Q: Which surface of the target, a thiamine biosynthesis protein from Thalassionema, does this nanobody cover?

The target sequence is: MNKTFSLNGKKFLIKKNVTLKEIINYFDYQKTLSIVEYNNLISNSDKWQNIEINLNDKIEIISIVGGG

The starting nanobody is: QVQLQESGGGLVQAGGSLRLSCAASGTIYSDDLMGWYRQAPGKERELVASISSGGSTDYADSVKGRFTISRDNAKNTVYLQMNSLKPEDTAVYYCAVLRPTSGELELILVYWGQGTQVTVSS

Backbone model:
């Protein structure tokens, strides 16, 4: 079953179960310089591997140090 | 950055026909699929039809033989010809661009249109 989720305003389809940790690693976000919000709540890195992405989940990655 | 504009929806009696159009602006890659999804109230959004840049098509079983997807690559426009419409085809129809990403997760970046209502009355 295809699931959709959003990441920083972009919509994605996935065909298999993925975790929040896998999403963060896939996009190569720098964890020490970013805040992760999962469904509008700040999510600490120790929880990411146990969070499976569900239908219509919203992920926001907020960089503490902008620009690049 | 892809923007999609649907047109052609409306009210039609069962057995009738409609043709949906969707114009894409922005960059469309050769590996992108274009297509149509639909969502009826209380149901999940489902694929109706998709078409590759090379013309390969895929259809939901429920619409095979009745709907035809086509694509004008010069205009980046996709069409859905819907014939022999049934009340169960009533839904909001969304144009989509499906962009595969690389990697083990097999994520597909999706650009959605705002949707066009199709209502089929008996």
């Amino acid at each position: 079953m295809n699931k959709t989720f959003s990441l920083n305003g972009k919509k994605f389809l996935i065909k298999k179960n993925v975790t929040l940790k896998e999403i963060i690693n896939y996009f190569d976000y720098q964890k020490t310089l970013s805040i992760v919000e999962y469904n509008n709540l700040i999510s600490n890195s120790d929880k990411w591997q146990n969070i499976e992405i569900n239908l219509n989940d919203k992920i926001e990655i907020i960089s503490i140090v902008g620009g690049g | 950055q892809v923007q999609l504009q649907e047109s052609g929806g409306g009210l039609v009696q069962a057995g009738g026909s409609l043709r949906l159009s969707c114009a894409a602006s922005g960059t469309i890659y050769s590996d992108d699929l274009m297509g149509w999804y639909r969502q009826a109230p209380g149901k999940e959004r489902e694929l109706v039809a998709s078409i590759s840049s090379g013309g390969s098509t895929d259809y939901a079983d429920s619409v095979k033989g009745r709907f035809t997807i086509s694509r004008d690559n010069a205009k980046n426009t996709v069409y859905l010809q819907m014939n022999s419409l049934k009340p169960e085809d009533t839904a909001v129809y969304y144009c989509a661009v499906l962009r595969p990403t690389s990697g083990e997760l097999e994520l597909i970046l999706v650009y959605w249109g705002q949707g066009t209502q199709v209502t089929v009355s008996s």

A: Its CDR3 loop lies along the target's K11 to I14 strand and reaches the helix bearing E22, I23, Y26 and F27. Numbering is sequential along each chain, not by an antibody scheme. All structures and binding effects here are computed, and none has been tested experimentally. Each mutant is compared with the parent, the best design so far.

Q: Binder L105 rests against the target's E22, I23 and Y26. Is swapping L to V at position 105 deleterious?

A: Yes, it is predicted to be, and no reliable pose emerges. The shorter valine may reach the helix poorly.

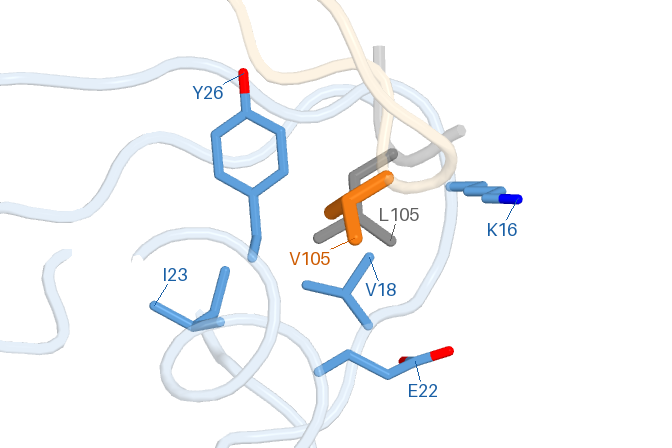
L to V at position 105 near target E22, I23 and Y26, with the old side chain gray, the new one orange and the target's residues blue. Here and below, any dashes link polar atoms that lie close in one sampled model; the description keeps to bonds found in a majority of the models.

Q: Binder L109 touches target K10 and F12. Would L to I at position 109 be preferred over the parent?

A: No, the parent is predicted to bind far better. The mutant has no dependable pose, so contacts cannot explain why.

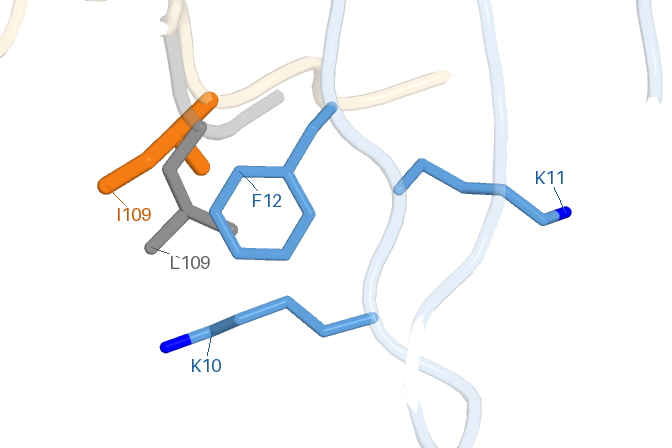
L to I at position 109, beside target K10, K11 and F12.

Q: Take G to S at position 54, in CDR2 with no steady contact; E to D at 104, which has a backbone hydrogen bond to target K16; and L to I at 105, on the helix. True or false: binding weakens.

A: False; predicted binding barely shifts, and the parent stays. S54 remains uninvolved, D104 only grazes K16, and binder L107 loses target F12. I105 keeps the helix contacts and adds V18, perhaps compensating.

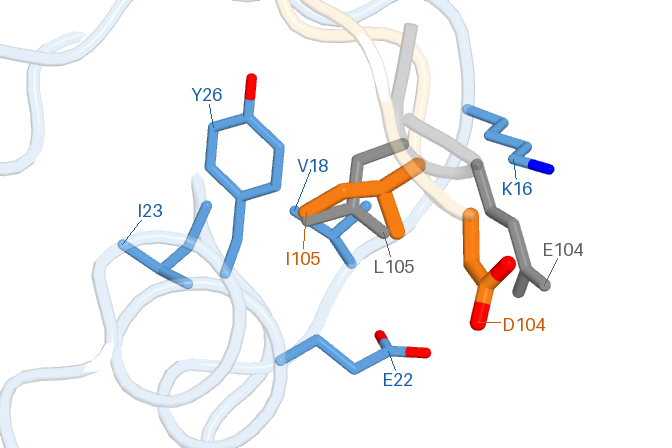
L to I at 105 and E to D at 104, near target K16, V18, E22 and Y26.

Q: Does L to M at position 105, that same helix contact, improve or spoil binding?

A: It is predicted to spoil it, leaving the pose uncertain. Flexible methionine may settle against the helix less readily than leucine.

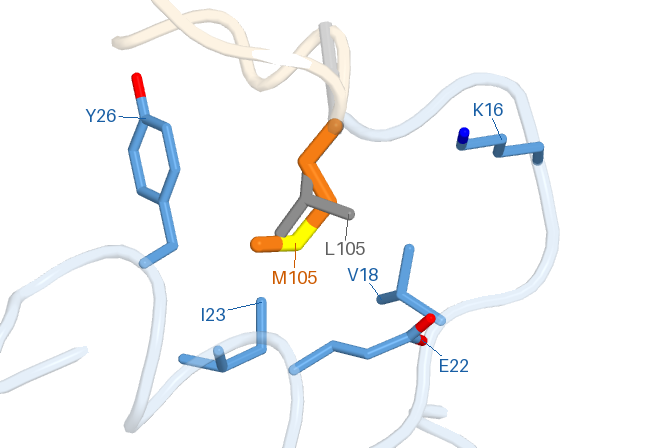
L to M at position 105, near target E22, I23 and Y26.

Q: Binder I108 pairs backbone to backbone with target L13. Does I to Y at position 108 give the target a stronger partner?

A: Yes, a stronger one in the model, and it becomes the parent. Y108 keeps the pairing and lies against L13 and K15, where its broad ring probably covers their nonpolar carbons. Binder E106 gains a backbone bond with K15, while framework Y37 reaches L13 and T101 settles against Y26.

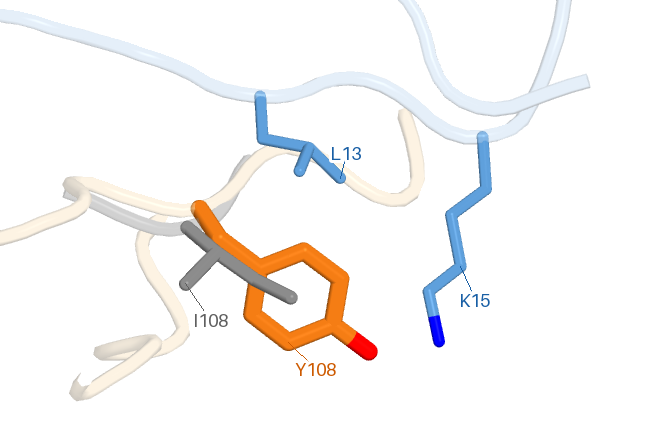
I to Y at position 108, beside target L13 and K15.

Q: With that ring on target L13 and K15, is Y to V at position 108 deleterious?

A: Yes, by prediction. Valine retains the backbone bond but loses both side-chain contacts, and the bond from binder E106 to K15 goes too. Strand pairing alone seems to offer less.

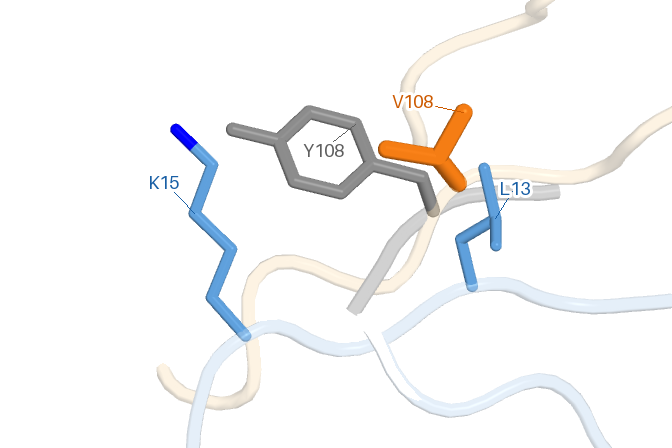
Y to V at position 108, beside target L13 and K15.

Q: Binder L105 now touches target V18, E22 and Y26; L107 nestles among F5, F12, I14, I23, Y26 and F27; L109 meets K10 and F12. Would L to F at 105, L to T at 107 and L to R at 109 be preferred?

A: No, the parent is expected to bind far better. F105 adds I14 and K16, and R109 keeps its neighbours, but T107 retains only F12 and Y26. Small, polar threonine plausibly underfills this hydrophobic pocket, though no swap is isolated.

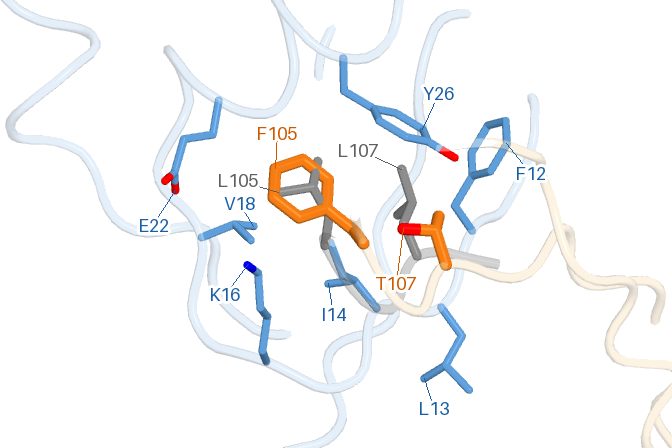
L to T at 107 and L to F at 105, near target F12, I14, V18 and Y26.

Q: Consider L to I at position 105, on the target helix, with Y to L at 108, over target L13 and K15. True or false: binding weakens.

A: True, predicted binding falls sharply, with no trustworthy pose. Isoleucine was tolerated in an earlier combination, so suspicion leans toward the lost ring.

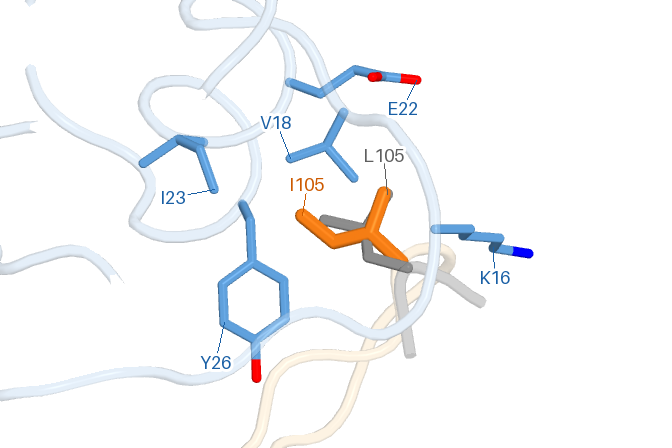
L to I at position 105, near target V18, E22 and Y26.

Q: Binder T101 touches target Y26 and has a backbone bond to it, L105 sits on the helix, and V110 pairs with K11 while touching F12 and L13. Do T to N at 101, L to M at 105 and V to I at 110 improve or spoil binding?

A: They spoil it badly in the prediction. N101 loses the bond, I110 keeps valine's contacts, and M105 adds I14 and I23. Methionine also fared worse alone, so it may contribute despite touching more.

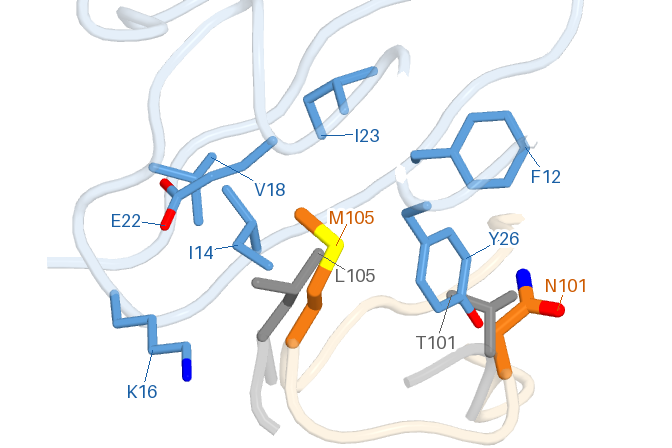
L to M at 105 and T to N at 101, near target I14, I23 and Y26.

Q: Do T to I at position 101, against target Y26, and L to S at 109, against K10 and F12, make a stronger partner?

A: Yes, a stronger one is predicted, and both carry forward. I101 preserves the Y26 contacts, and S109 touches only F12. Binder Y37 gains target N2, and E106 gains K16. Position 109 apparently needs no large hydrophobic group, but neither swap can claim the credit alone.

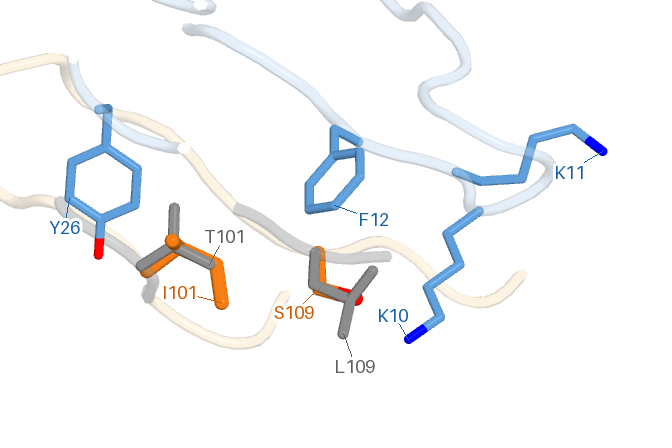
T to I at 101 and L to S at 109, near target K10, F12 and Y26.

Q: Binder E106 lies along target K15 and K16, L107 occupies the pocket, and S109 touches F12. Is combining E to D at 106, L to W at 107 and S to D at 109 deleterious?

A: Yes, severely so in the model. W107 reaches additional pocket residues and D109 forms a salt bridge with K10, but D106 loses K16. Binder L105 leaves Y26, and V110 unpairs from K11. Bulky tryptophan may be displacing the loop.

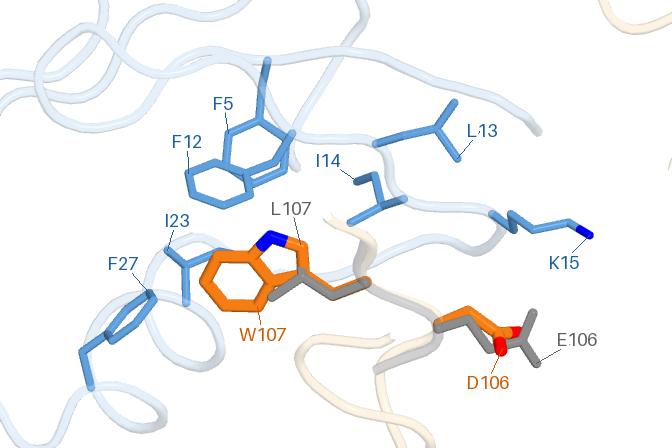
L to W at 107 and E to D at 106, near target F5, F12, K15 and F27.

Q: Would E to Q at position 106, by target K15 and K16, Y to F at 108, over L13 and K15, and S to H at 109, by F12, be preferred?

A: No; neither design is predicted to bind better, so the parent stays. The contacts persist, suggesting that the charge at 106 and the hydroxyl at 108 are dispensable.

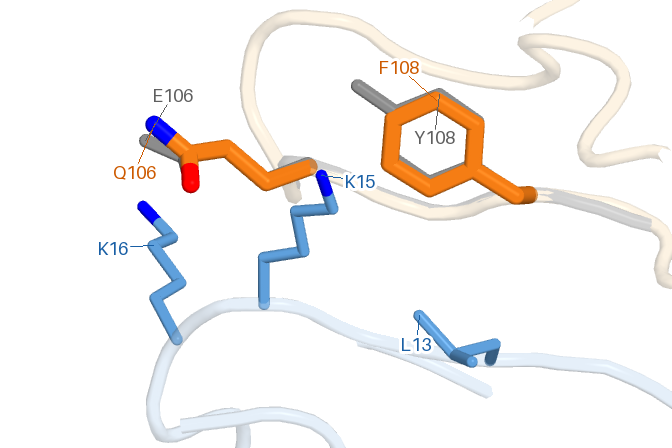
E to Q at 106 and Y to F at 108, beside target L13, K15 and K16.

Q: Take L to I at position 33, in CDR1 and grazing target K15; S to T at 102, against Y26; and L to Y at 107, in the pocket. True or false: binding weakens.

A: True, it is predicted to become much weaker, without a credible pose. Tyrosine's bulk and hydroxyl may suit the pocket poorly, though the other swaps could contribute.

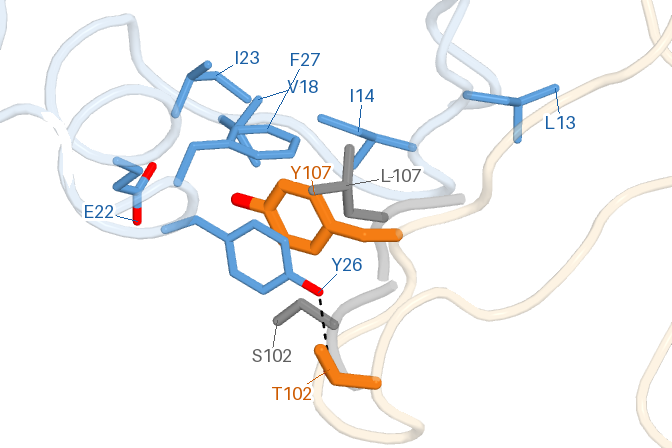
L to Y at 107 and S to T at 102, near target I14, I23, Y26 and F27.

Q: What about I to T at position 101, against target Y26; G to N at 103, without steady contact; and E to Q at 106, along K15 and K16? Do they improve or spoil binding?

A: They improve predicted binding, giving a new parent. Their own contacts are unchanged, but binder D58 gains a salt bridge with target K15, L98 meets L13, and Y37 trades N2 and L13 for a hydrogen bond to T4. The nanobody may sit differently, though the responsible swap is unclear.

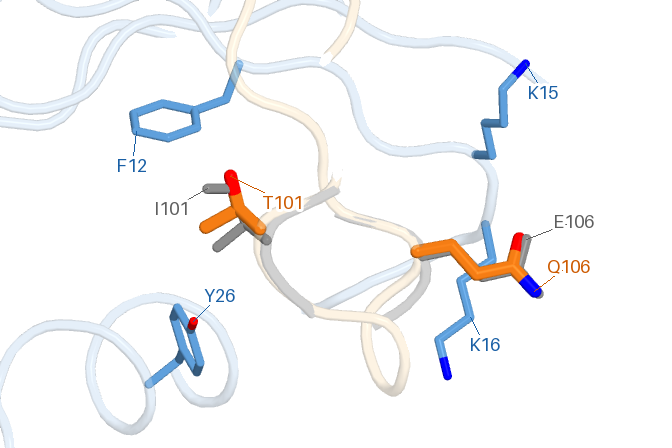
E to Q at 106 and I to T at 101, near target K15, K16 and Y26.

Q: Binder Q106 pairs with target K15 and also touches K16. Does Q to D at position 106 make a stronger partner?

A: No, a weaker one by prediction, despite the neighbouring lysines. Unchanged contacts leave this unexplained, although aspartate is shorter and generally less suited to strands than glutamine or glutamate.

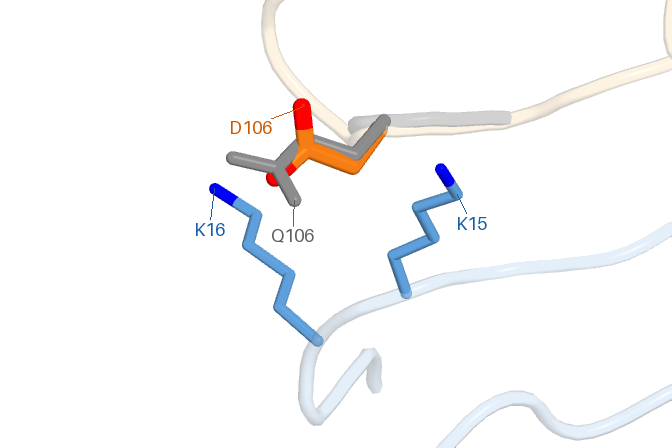
Q to D at position 106, beside target K15 and K16.

Q: Binder S102 touches target Y26, and E104 has its backbone bond to K16. Is S to G at 102 with E to P at 104 deleterious?

A: Yes, the predicted loss is large, and the pose is unresolved. Glycine loosens a backbone while proline constrains it, so either might disturb this turn.

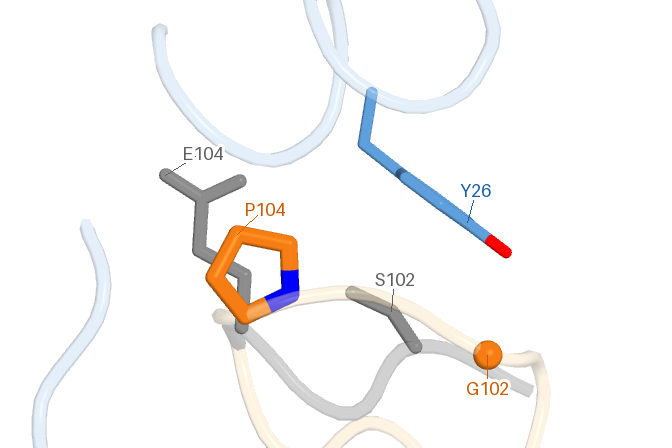
E to P at 104 and S to G at 102, with target Y26.

Q: Would S to D at position 102, against target Y26, and S to G at 109, against F12, be preferred?

A: No, the parent is expected to bind better. D102 keeps Y26, but G109 only brushes K11 and F12. Binder D58 loses its salt bridge, L98 leaves L13, and Y37 returns to its earlier partners. Glycine may slacken the strand, though aspartate could share the blame.

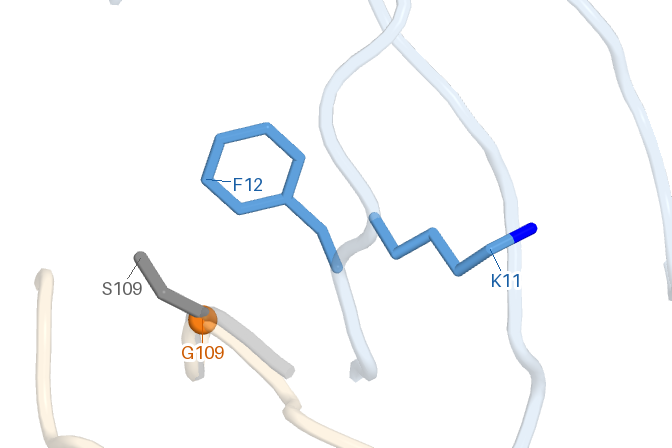
S to G at position 109, beside target K11 and F12.

Q: Which design comes out best overall?

A: The current parent, predicted to bind far better than the start, with a confidently modelled interface. It carries G to N at 103, E to Q at 106, I to Y at 108 and L to S at 109.

Its sequence is: QVQLQESGGGLVQAGGSLRLSCAASGTIYSDDLMGWYRQAPGKERELVASISSGGSTDYADSVKGRFTISRDNAKNTVYLQMNSLKPEDTAVYYCAVLRPTSNELQLYSVYWGQGTQVTVSS

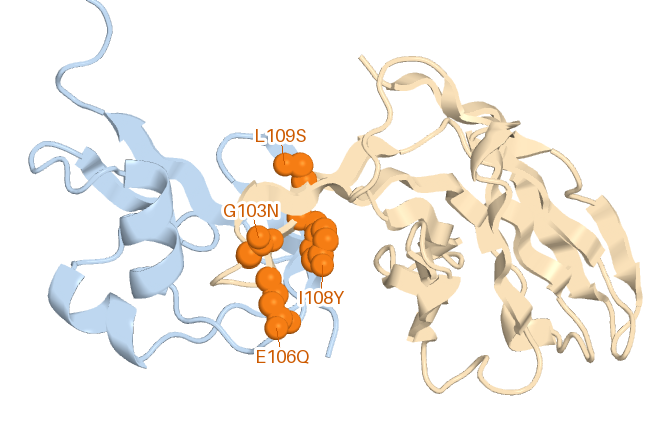
The final complex, with the target pale blue, the binder pale orange and side chains differing from the start as orange spheres.

Q: What does this target want from a binder?

A: The predictions favor a CDR3 whose positions 106, 108 and 110 pair with the backbone of target K15, L13 and K11. They favor leucine at 107 in the hydrophobic pocket, leucine at 105 against the helix, and an aromatic ring at 108 over L13 and K15. Glutamine or glutamate suits 106, threonine or isoleucine suits 101 beside Y26, and serine suffices at 109.

They disfavor valine or methionine at 105, aspartate at 106, valine at 108 and isoleucine at 109. On the weaker evidence of combined swaps, they also disfavor polar or bulky replacements at 107, proline at 104, and glycine at 102 or 109.